Side-chain replacements in an antibody Fv modelled against a DUF4160 protein

The target, a DUF4160 domain-containing protein from Cyanophyceae: MPLVLKDQKRNLYVYIYPNDHEPSHVHVFVGRKKSWDQGNIKISLGDNENAPEIIIVDPNIETKLIKEALLLIANNQDLLLEKWRSIHDKKEMDDGGSDG

The starting Fv: VH: EVQLQQSGPELVQPGASVKISCKTSGYSIELYKTHWVKQSHGKSLEWIGGINPIYGDTSYKQSFKDKATLTVDKSSSTAYMELNSLTSEDSAVYYCATQGFKYWGQGTLVTVSA VL: DILLTQSPAILSVSPGERVSFSCRASQSVRNYLHWFQQRINGSPRLLIEYASTLASGIPSRFSGSGSGTDFTLTINSVESEDIADYYCQQSKRKPLTFGSGTKLEIK

Modelled complex:
């Protein structure tokens, strides 16, 4: 399970999936992920010029938690981008190379 | 349903200022960046800037840094763009857009009279 | 600033024909290239995001391809409602920029 960051006080858990592709992004769950239909927030990581932004929010997640998730990702942007690269630069084998 | 409703057309004199509103509904304005885009008659679209209420930051295309001011009023769910020191070159339709340009306002025509 | 060059300026085709729109970037934007439709008197409408992902509610006759600097929007079988201007837009680097547009006409 590719858990990459957690905030236990806010019950937020951040995952990077090895089969996801750009834009670089994370999945933030309320509570540890126990099922794939559990409420979560997909957030783009941005880069040196761009802050993280919401891609998709599942229904019924409180605005306060969404803001806290965005701030958690923004405060850890460099770390999460490094983890994204580590996971996805090693995963070139499934794509089989350039389509060119 | 997500809606962005912009204020009506403006006819103004050179040197004046105008403040265009973009009232939002169907989503929490404080969670998403709002972009502003200029379209002069018969011309392409030009990004003016964006405001992200979460981080309290704004960004502007360099040519608009002294022309436009972007704000958000969270309590009224309204984004604003103020354009100052207007000239005929500022005559255009101005759009607000959000969620990665997925939702757009209907546009606000600004006409700067000679 | 990243310049987006669209060609041709005008495409004139018959109903049912396949049509392709070209967008070239002055430097790599990877897949951070998006396509918009704007009908007369209308607001821009997102068609394709990230080079090839069809936006919600957009008919499957629209598709996008390309990466890096060369991008293509394709309509497999043009319909009369597709009469519009089409723009590419990059989000790789600020300032965000749009292409000059291609007008689609139906003969």
């Amino acid at each position: 399970m590719p858990l990459v960051l957690k905030d236990q006080k806010r019950n937020l858990y951040v995952y990077i999936y090895p089969n996801d592709h750009e834009p670089s992004h994370v999945h933030v769950f309320v509570g540890r992920k126990k099922s794939w239909d559990q409420g979560n927030i997909k957030i783009s990581l941005g880069d040196n010029e761009n802050a993280p932004e919401i891609i998709i929010v599942d229904p019924n997640i409180e605005t306060k938690l969404i803001k806290e998730a965005l701030l958690l990702i923004a405060n850890n942007q460099d770390l999460l981008l490094e983890k994204w690269r580590s996971i996805h630069d090693k995963k070139e084998m499934d794509d089989g190379g350039s389509d060119g | 349903e997500v809606q962005l409703q912009q204020s009506g057309p403006e006819l103004v004199q050179p040197g004046a200022s105008v403040k265009i509103s973009c009232k939002t509904s169907g989503y929490s304005i404080e969670l998403y960046k709002t972009h502003w885009v200029k379209q002069s008659h018969g011309k392409s679209l030009e990004w003016i800037g964006g405001i992200n209420p979460i981080y309290g930051d704004t960004s502007y295309k360099q040519s608009f840094k002294d022309k436009a001011t972007l704000t958000v009023d969270k309590s009224s769910s309204t984004a604003y763009m103020e354009l100052n020191s207007l000239t005929s070159e500022d005559s255009a339709v101005y759009y607000c857009a959000t969620q990665g340009f997925k939702y757009w306002g209907q546009g606000t025509l600004v006409t700067v009279s000679a | 600033d990243i310049l987006l060059t669209q060609s041709p300026a005008i495409l004139s085709v018959s109903p049912g024909e396949r049509v392709s729109f070209s967008c070239r970037a002055s430097q790599s934007v990877r897949n951070y290239l998006h396509w918009f439709q704007q009908r007369i008197n209308g607001s821009p409408r997102l068609l394709i995001e990230y080079a090839s992902t069809l936006a919600s509610g957009i008919p499957s006759r629209f598709s996008g391809s390309g990466s890096g600097t060369d991008f293509t929007l394709t309509i497999n079988s043009v319909e009369s409602e597709d009469i519009a201007d089409y723009y590419c837009q990059q989000s790789k680097r600020k300032p965000l920029t749009f292409g000059s547009g291609t007008k689609l006409e139906i003969k």

The site has a helical face carrying Thr63, Ile66, Lys67, Leu70, Leu71 and Ala74, beside a loop and strand running from Glu49 to Val57. Heavy-chain CDR-H1 and CDR-H2 cover most of this, while the light chain reaches Glu49 and a separate loop at Glu22 and Pro23. Binder residues carry H: or L:, target residues have no prefix, and numbering is sequential along each chain rather than by an antibody scheme.

Every structure and binding verdict here comes from computation, not experiment. Each variant is built on, and compared with, the best design so far, which I call the template.

With H:L31Y and H:Y32N in place, predicted binding is far weaker than for the starting template. H:Leu31 lies among Ile54, Thr63, Ile66 and Lys67, and H:Tyr32 also covers Ile54. The variant has no reliable placement, so I can only suspect that a bulkier residue at H:31, a smaller polar one at H:32, or both suit this hydrophobic patch poorly.

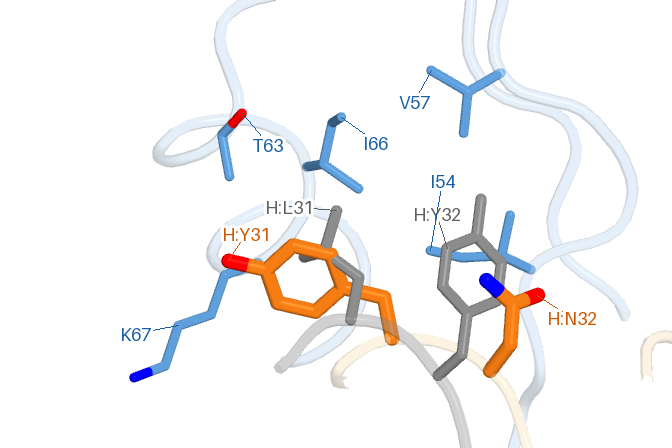
H:L31Y and H:Y32N near Ile54, Thr63, Ile66 and Lys67, with old side chains gray, new ones orange and target residues blue. The close-ups each come from a single predicted structure, whose polar contacts are dashed; some don't hold up in repeat predictions, and the text doesn't count them.

Once H:Y55F, L:Y50R and L:K94Y are in the sequence, expected affinity is much lower. In the template, H:Tyr55 hydrogen-bonds to the Pro52 backbone, L:Tyr50 rests against Pro23, and L:Lys94 hydrogen-bonds to the Glu49 backbone. Three separate contacts are disturbed at once, and no trustworthy complex emerges to show which matters.

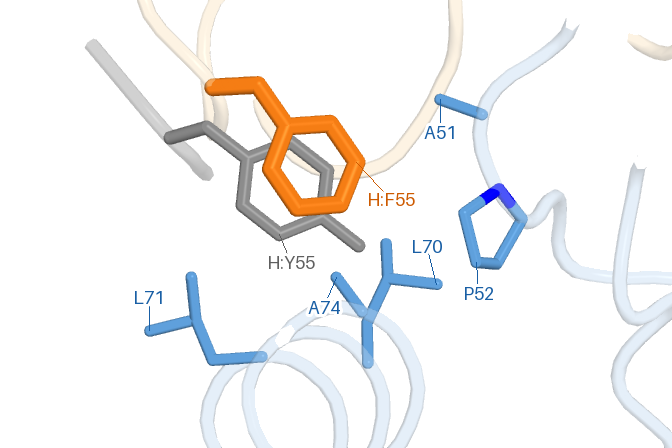
H:Y55F beside Ala51, Pro52, Leu70, Leu71 and Ala74.

The variant with H:S28D and H:Y55F is predicted to enhance affinity, and it becomes the template. H:Asp28 still touches Thr63 but lacks the serine's hydrogen bond, and H:Leu31 loses Thr63. H:Phe55 gives up the bond to Pro52, keeps Ala51, Pro52, Leu71 and Ala74, and adds Leu70. A plain ring plausibly suits so nonpolar a surface, though the two replacements are not separated. The previous failure now looks more like a light-chain problem.

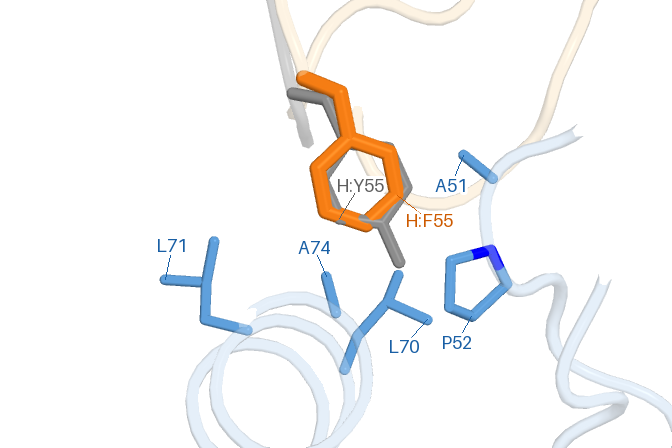
H:Y55F with Ala51, Pro52, Leu70, Leu71 and Ala74.

If I had to sum up the prediction for L:Y32F with L:A55Q in a word, it would be neutral, so the template stays. Either ring at L:32 lies against Glu22 and Pro23, suggesting that the hydroxyl adds little. Neither residue at L:55 makes a lasting target contact.

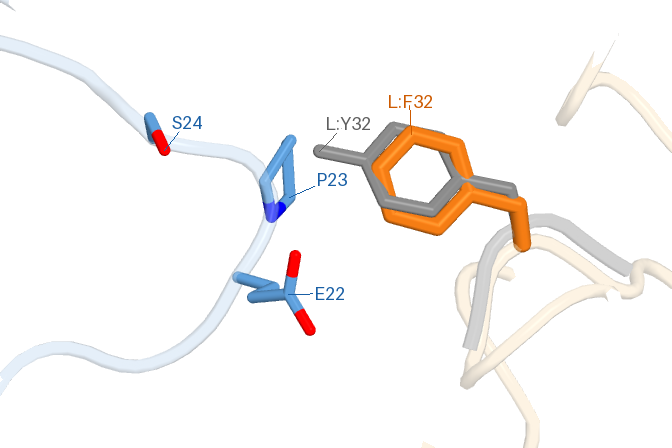
L:Y32F next to Glu22, Pro23 and Ser24.

With H:L31M, L:Y50N and L:K94G in place, modelled binding is far weaker than for the template. Methionine is more flexible than the leucine against Ile54, Ile66 and Lys67, asparagine has no ring for Pro23, and glycine cannot supply the lysine's bond to Glu49. The complex is too uncertain to apportion the loss.

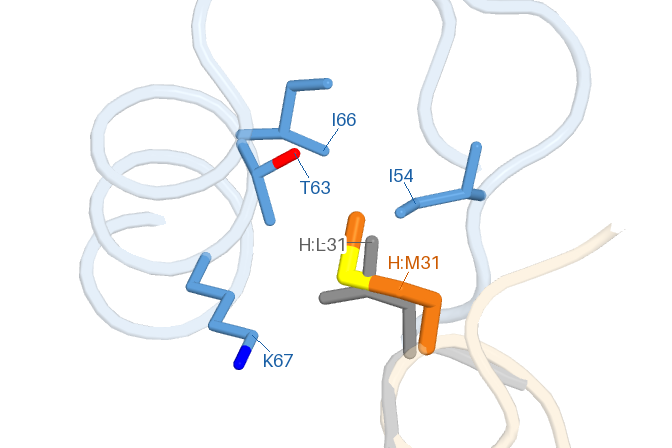
H:L31M among Ile54, Thr63, Ile66 and Lys67.

Once L:Y32F and L:R93K are in the sequence, computed affinity is essentially unchanged, and neither is kept. L:Phe32 again reproduces the tyrosine's contacts. L:Arg93 only grazes Glu49, and the lysine loses even that at no apparent cost.

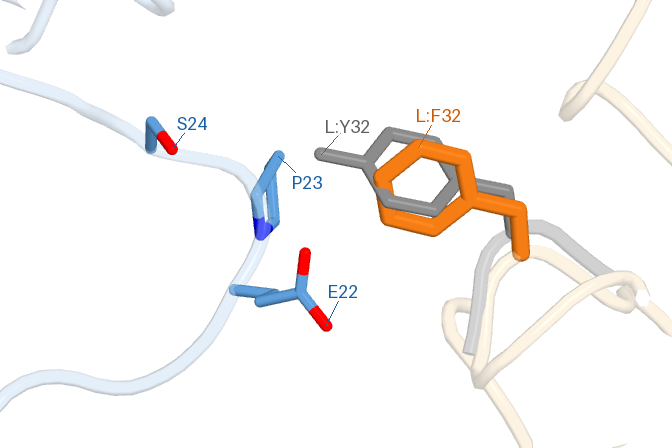
L:Y32F against the loop of Glu22, Pro23 and Ser24.

The combination of H:D28S, H:N52Y and L:Y32F is predicted to enhance affinity greatly, and all three pass into the new template. H:Asn52 merely brushes Ala51 and Pro52, whereas H:Tyr52 lies along Ala51, Pro52 and Glu53 and hydrogen-bonds to the Pro52 backbone. H:Phe55 cedes its Pro52 contact, and H:Lys33 now lies against its salt-bridge partner, Glu53. The restored H:Ser28 hardly reaches Thr63, and L:Phe32 keeps the usual contacts. I infer that the tyrosine is the likeliest contributor, since it offers both a broad surface and a donor for an exposed backbone carbonyl, but it is not tested alone.

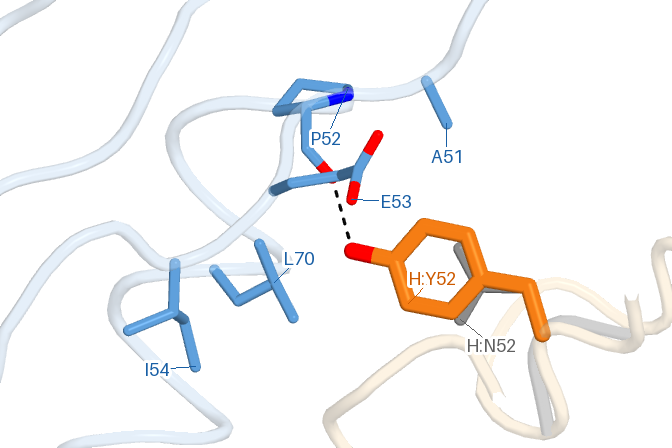
H:N52Y alongside Ala51, Pro52, Glu53, Ile54 and Leu70.

In a word, the prediction for H:E30G, H:Y32N and H:I54V is worse. Glycine removes the H:Glu30 salt bridge to Lys67, and H:Asn32 scarcely reaches Ile54. H:Val54 keeps Lys67 but falls short of Leu70 and Leu71, and H:Lys33 lies less closely against Glu53. Each replacement gives up contact, so any could contribute.

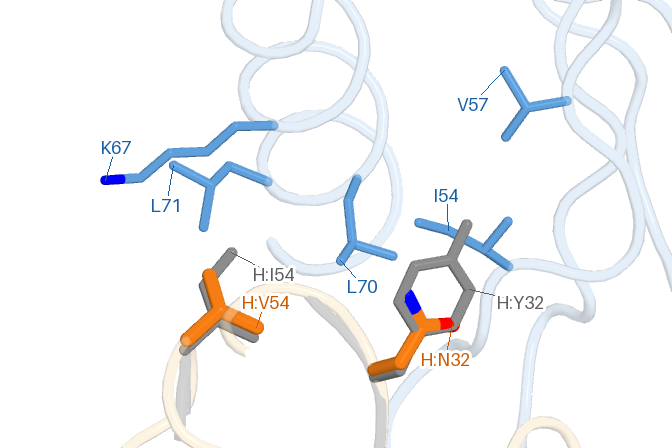
H:I54V and H:Y32N near target Ile54, Val57, Lys67, Leu70 and Leu71.

With H:L31K, L:N31K and L:Y50R in place, binding is expected to be far weaker than for the template, and no dependable complex forms. Lysine at H:31 would put a positive charge between two isoleucines and beside Lys67, which seems unfavorable. But the ring against Pro23 is also gone, and the slight contact of L:Asn31 with Glu22 is altered.

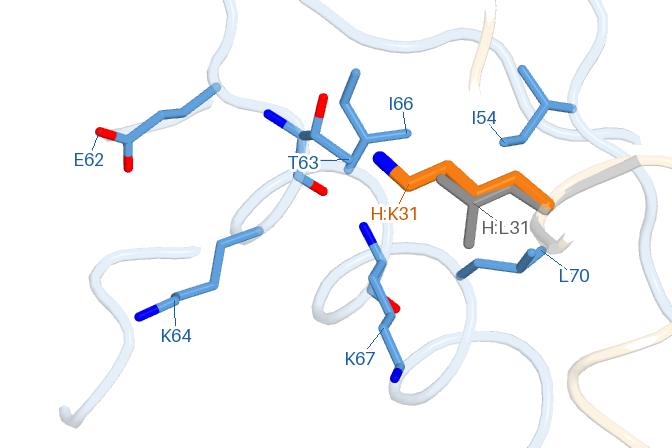
H:L31K laid onto the template's pose, near Ile54, Thr63, Ile66, Lys67 and Leu70.

Once H:L31W, H:F55M and L:Y50W are in the sequence, predicted affinity is much lower. H:Trp31 meets Val57, Thr63 and Ile66, abandoning Ile54 and Lys67. H:Met55 holds Leu70 and gains Leu71 but loses Ala51 and Ala74. L:Trp50 keeps Pro23, while L:Phe32 loses it. The whole Fv shifts, perhaps because the larger rings do not fit the original arrangement.

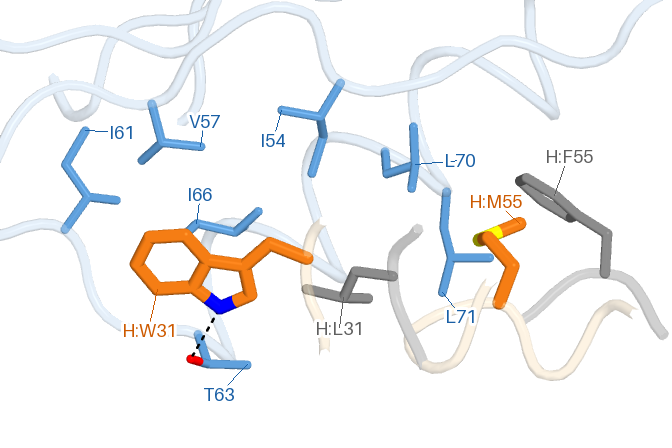
H:L31W and H:F55M with Ile54, Val57, Thr63, Ile66, Leu70 and Leu71.

The variant carrying H:S28N, H:L31M and L:Y50R is modelled as affinity-reducing. H:Asn28 is as marginal at Thr63 as the serine, and H:Met31 keeps Ile66 and Lys67 but loses Ile54. L:Arg50 stays on Pro23 and forms a salt bridge with Asp99, while H:Lys33 and H:His35 hydrogen-bond to Ser98 and the Gly100 backbone. These new partners lie in the target's probably flexible tail, and I suspect they are a poor exchange for hydrophobic contact.

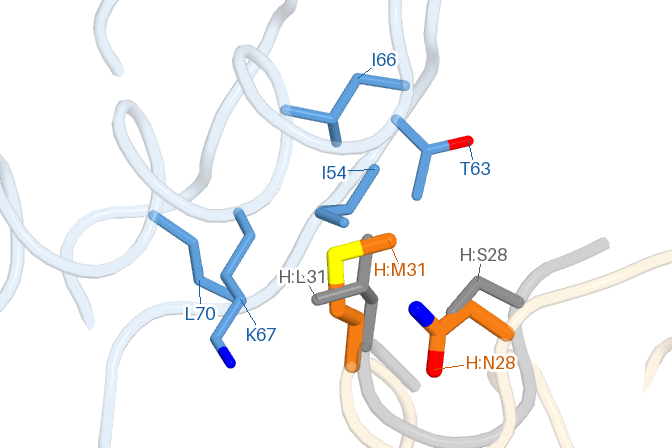
H:L31M and H:S28N near Ile54, Thr63, Ile66, Lys67 and Leu70.

For H:I54V, H:D57S and L:A55L, my one-word summary of the prediction is neutral, and the template is retained. H:Val54 again loses Leu70 and Leu71, while H:57 and L:55 stay clear of the target before and after. Valine thus seems tolerable, which points to H:E30G or H:Y32N as the cost in the earlier variant containing it.

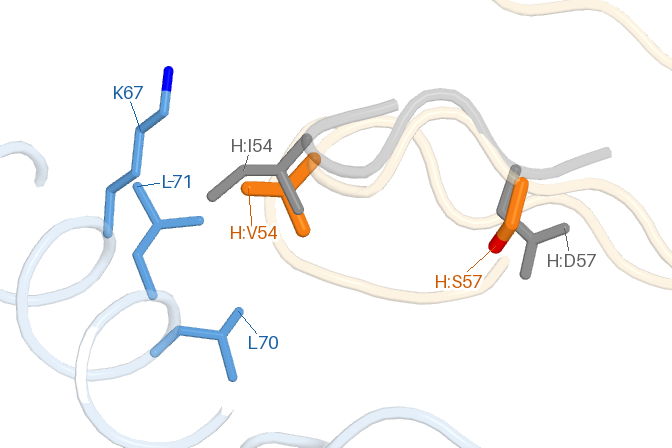
H:I54V and H:D57S with Lys67, Leu70 and Leu71.

With H:Y32F and H:F55G in place, computed binding is far weaker than for the template. H:Phe32 still covers Ile54, but H:Gly55 has nothing to offer Ala51, Leu70 and Ala74. The missing ring, perhaps with a looser CDR-H2 backbone, is the more probable cause.

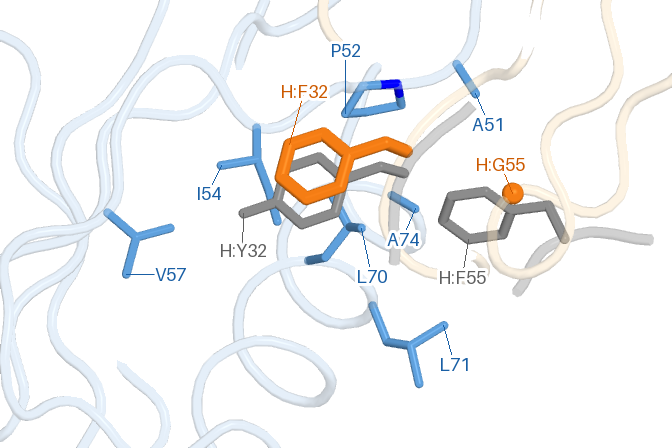
H:F55G and H:Y32F near Ala51, Pro52, Ile54, Leu70 and Ala74.

Once H:L31W, H:Y32F and H:Y52N are in the sequence, expected affinity is much lower. The Fv finds no convincing position, so there are no new contacts to read. Crowding at H:31 and removal of the tyrosine that spans Ala51 to Glu53 are both plausible reasons.

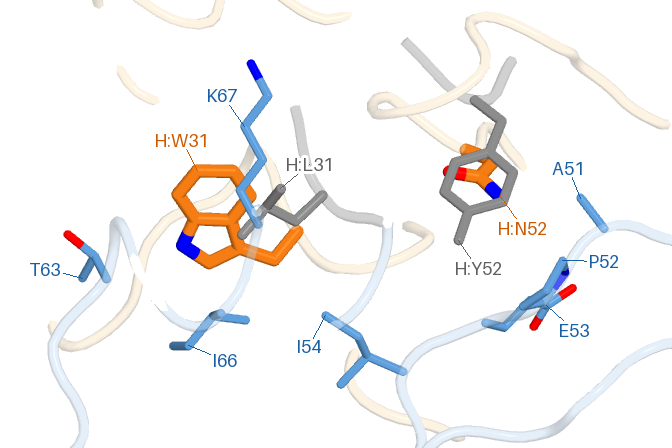
H:L31W and H:Y52N with Ala51, Pro52, Glu53, Ile54, Ile66 and Lys67.

Together, H:Y32Q, H:K33R and L:Y50K make an affinity-reducing change in the model. H:Gln32 only skims Ile54, and H:Arg33 keeps the Glu53 salt bridge without the lysine's close packing. L:Lys50 still touches Pro23, and H:Leu31 gains Leu70. Preserving the charge pair is apparently not enough when two aromatic rings are lost alongside it.

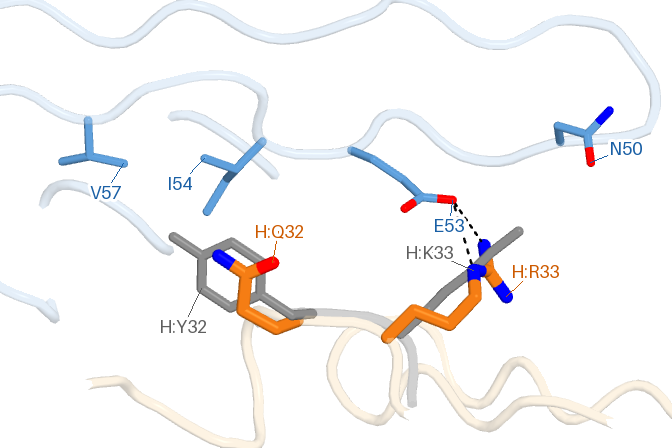
H:K33R and H:Y32Q beside Asn50, Glu53, Ile54 and Val57.

The short verdict predicted for H:Y52D, H:F55T and L:R30K is far worse. Both CDR-H2 rings give way to small polar groups, and the aspartate could repel Glu53. Lysine might preserve the salt bridge that L:Arg30 makes with Glu22, but the complex is too poorly defined to tell.

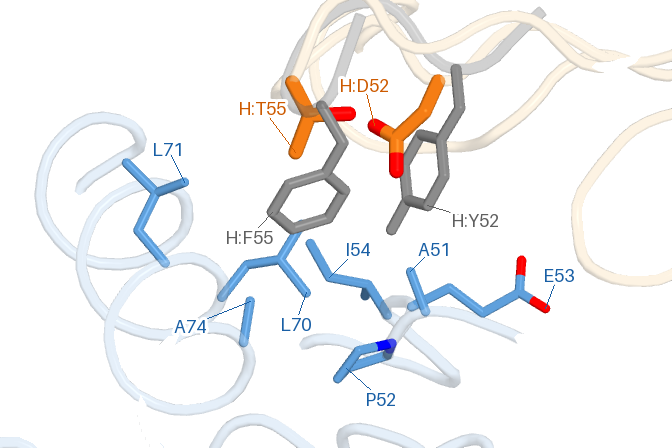
H:Y52D and H:F55T near Ala51, Pro52, Glu53, Leu70 and Ala74.

With H:L31H and L:Y50K in place, predicted binding is far weaker than for the template, with no credible docking. A polar imidazole replaces the leucine against Ile54 and Ile66, and Pro23 loses a ring. L:Lys50 has appeared in an intact complex, so I lean toward the histidine as the larger problem.

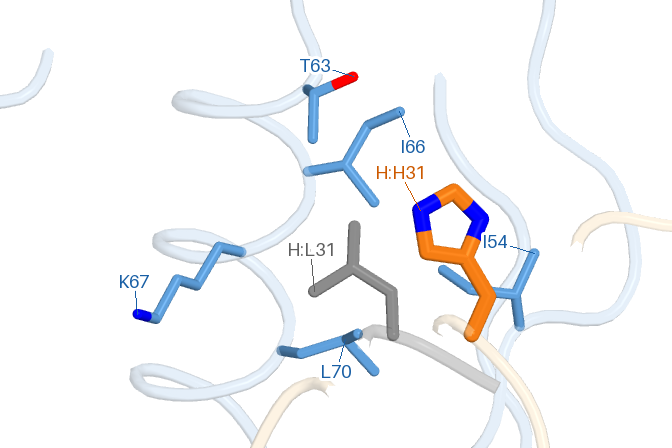
H:L31H among Ile54, Thr63, Ile66, Lys67 and Leu70.

Once H:Y52N and H:F55Y are in the sequence, modelled affinity is much lower. They restore the starting heavy chain. H:Tyr55 takes back the hydrogen bond to Pro52, but H:Asn52 makes only a glancing contact with Glu53. The Fv shifts, H:Lys33 loosens against Glu53, H:Ile54 loses Leu71, and H:Lys74 comes near the like-charged Lys67, although H:Leu31 regains Thr63. The backbone bond alone seems no substitute for having two rings here.

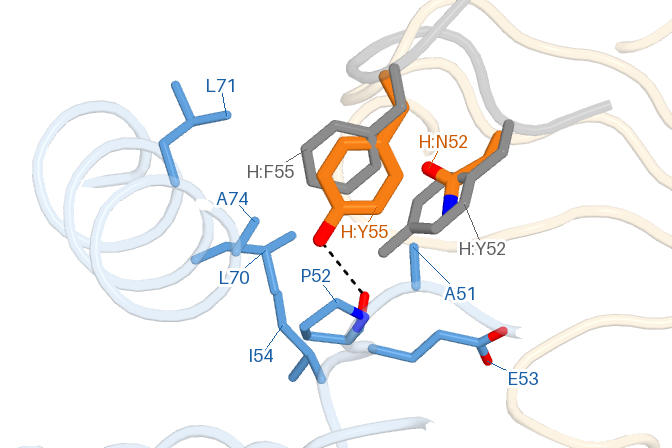
H:F55Y and H:Y52N with Ala51, Pro52, Glu53, Leu70 and Ala74.

The best design overall differs from the start by H:N52Y, H:Y55F and L:Y32F. It is predicted to bind far better, through a confidently modelled interface.

Its sequence: VH: EVQLQQSGPELVQPGASVKISCKTSGYSIELYKTHWVKQSHGKSLEWIGGIYPIFGDTSYKQSFKDKATLTVDKSSSTAYMELNSLTSEDSAVYYCATQGFKYWGQGTLVTVSA VL: DILLTQSPAILSVSPGERVSFSCRASQSVRNFLHWFQQRINGSPRLLIEYASTLASGIPSRFSGSGSGTDFTLTINSVESEDIADYYCQQSKRKPLTFGSGTKLEIK

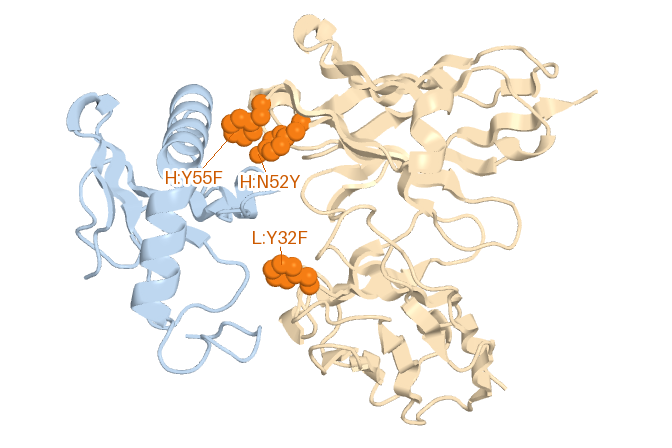
The whole final complex, with the target pale blue, the binder pale orange and side chains that differ from the start as orange spheres.

The predictions favor two aromatic residues in CDR-H2: tyrosine at H:52, covering Ala51 to Glu53 and bonding to the Pro52 backbone, and phenylalanine at H:55 against Ala51, Leu70 and Ala74. They favor leucine at H:31 and a ring at H:32 over target Ile54, with isoleucine or valine at H:54. Around this core, the best model pairs H:Glu30 with Lys67, H:Lys33 with Glu53 and L:Arg30 with Glu22. At the Pro23 loop, the preference is tyrosine at L:50 and either tyrosine or phenylalanine at L:32, while H:57, L:55 and L:93 appear forgiving.

The predictions disfavor bulky, polar or charged residues at H:31, small side chains at H:52 and H:55, and trading the rings at H:32 and L:50 for polar groups. Every variant altering H:Leu31 or L:Tyr50 loses ground, but always in company with other replacements, so these preferences for single positions remain inferences.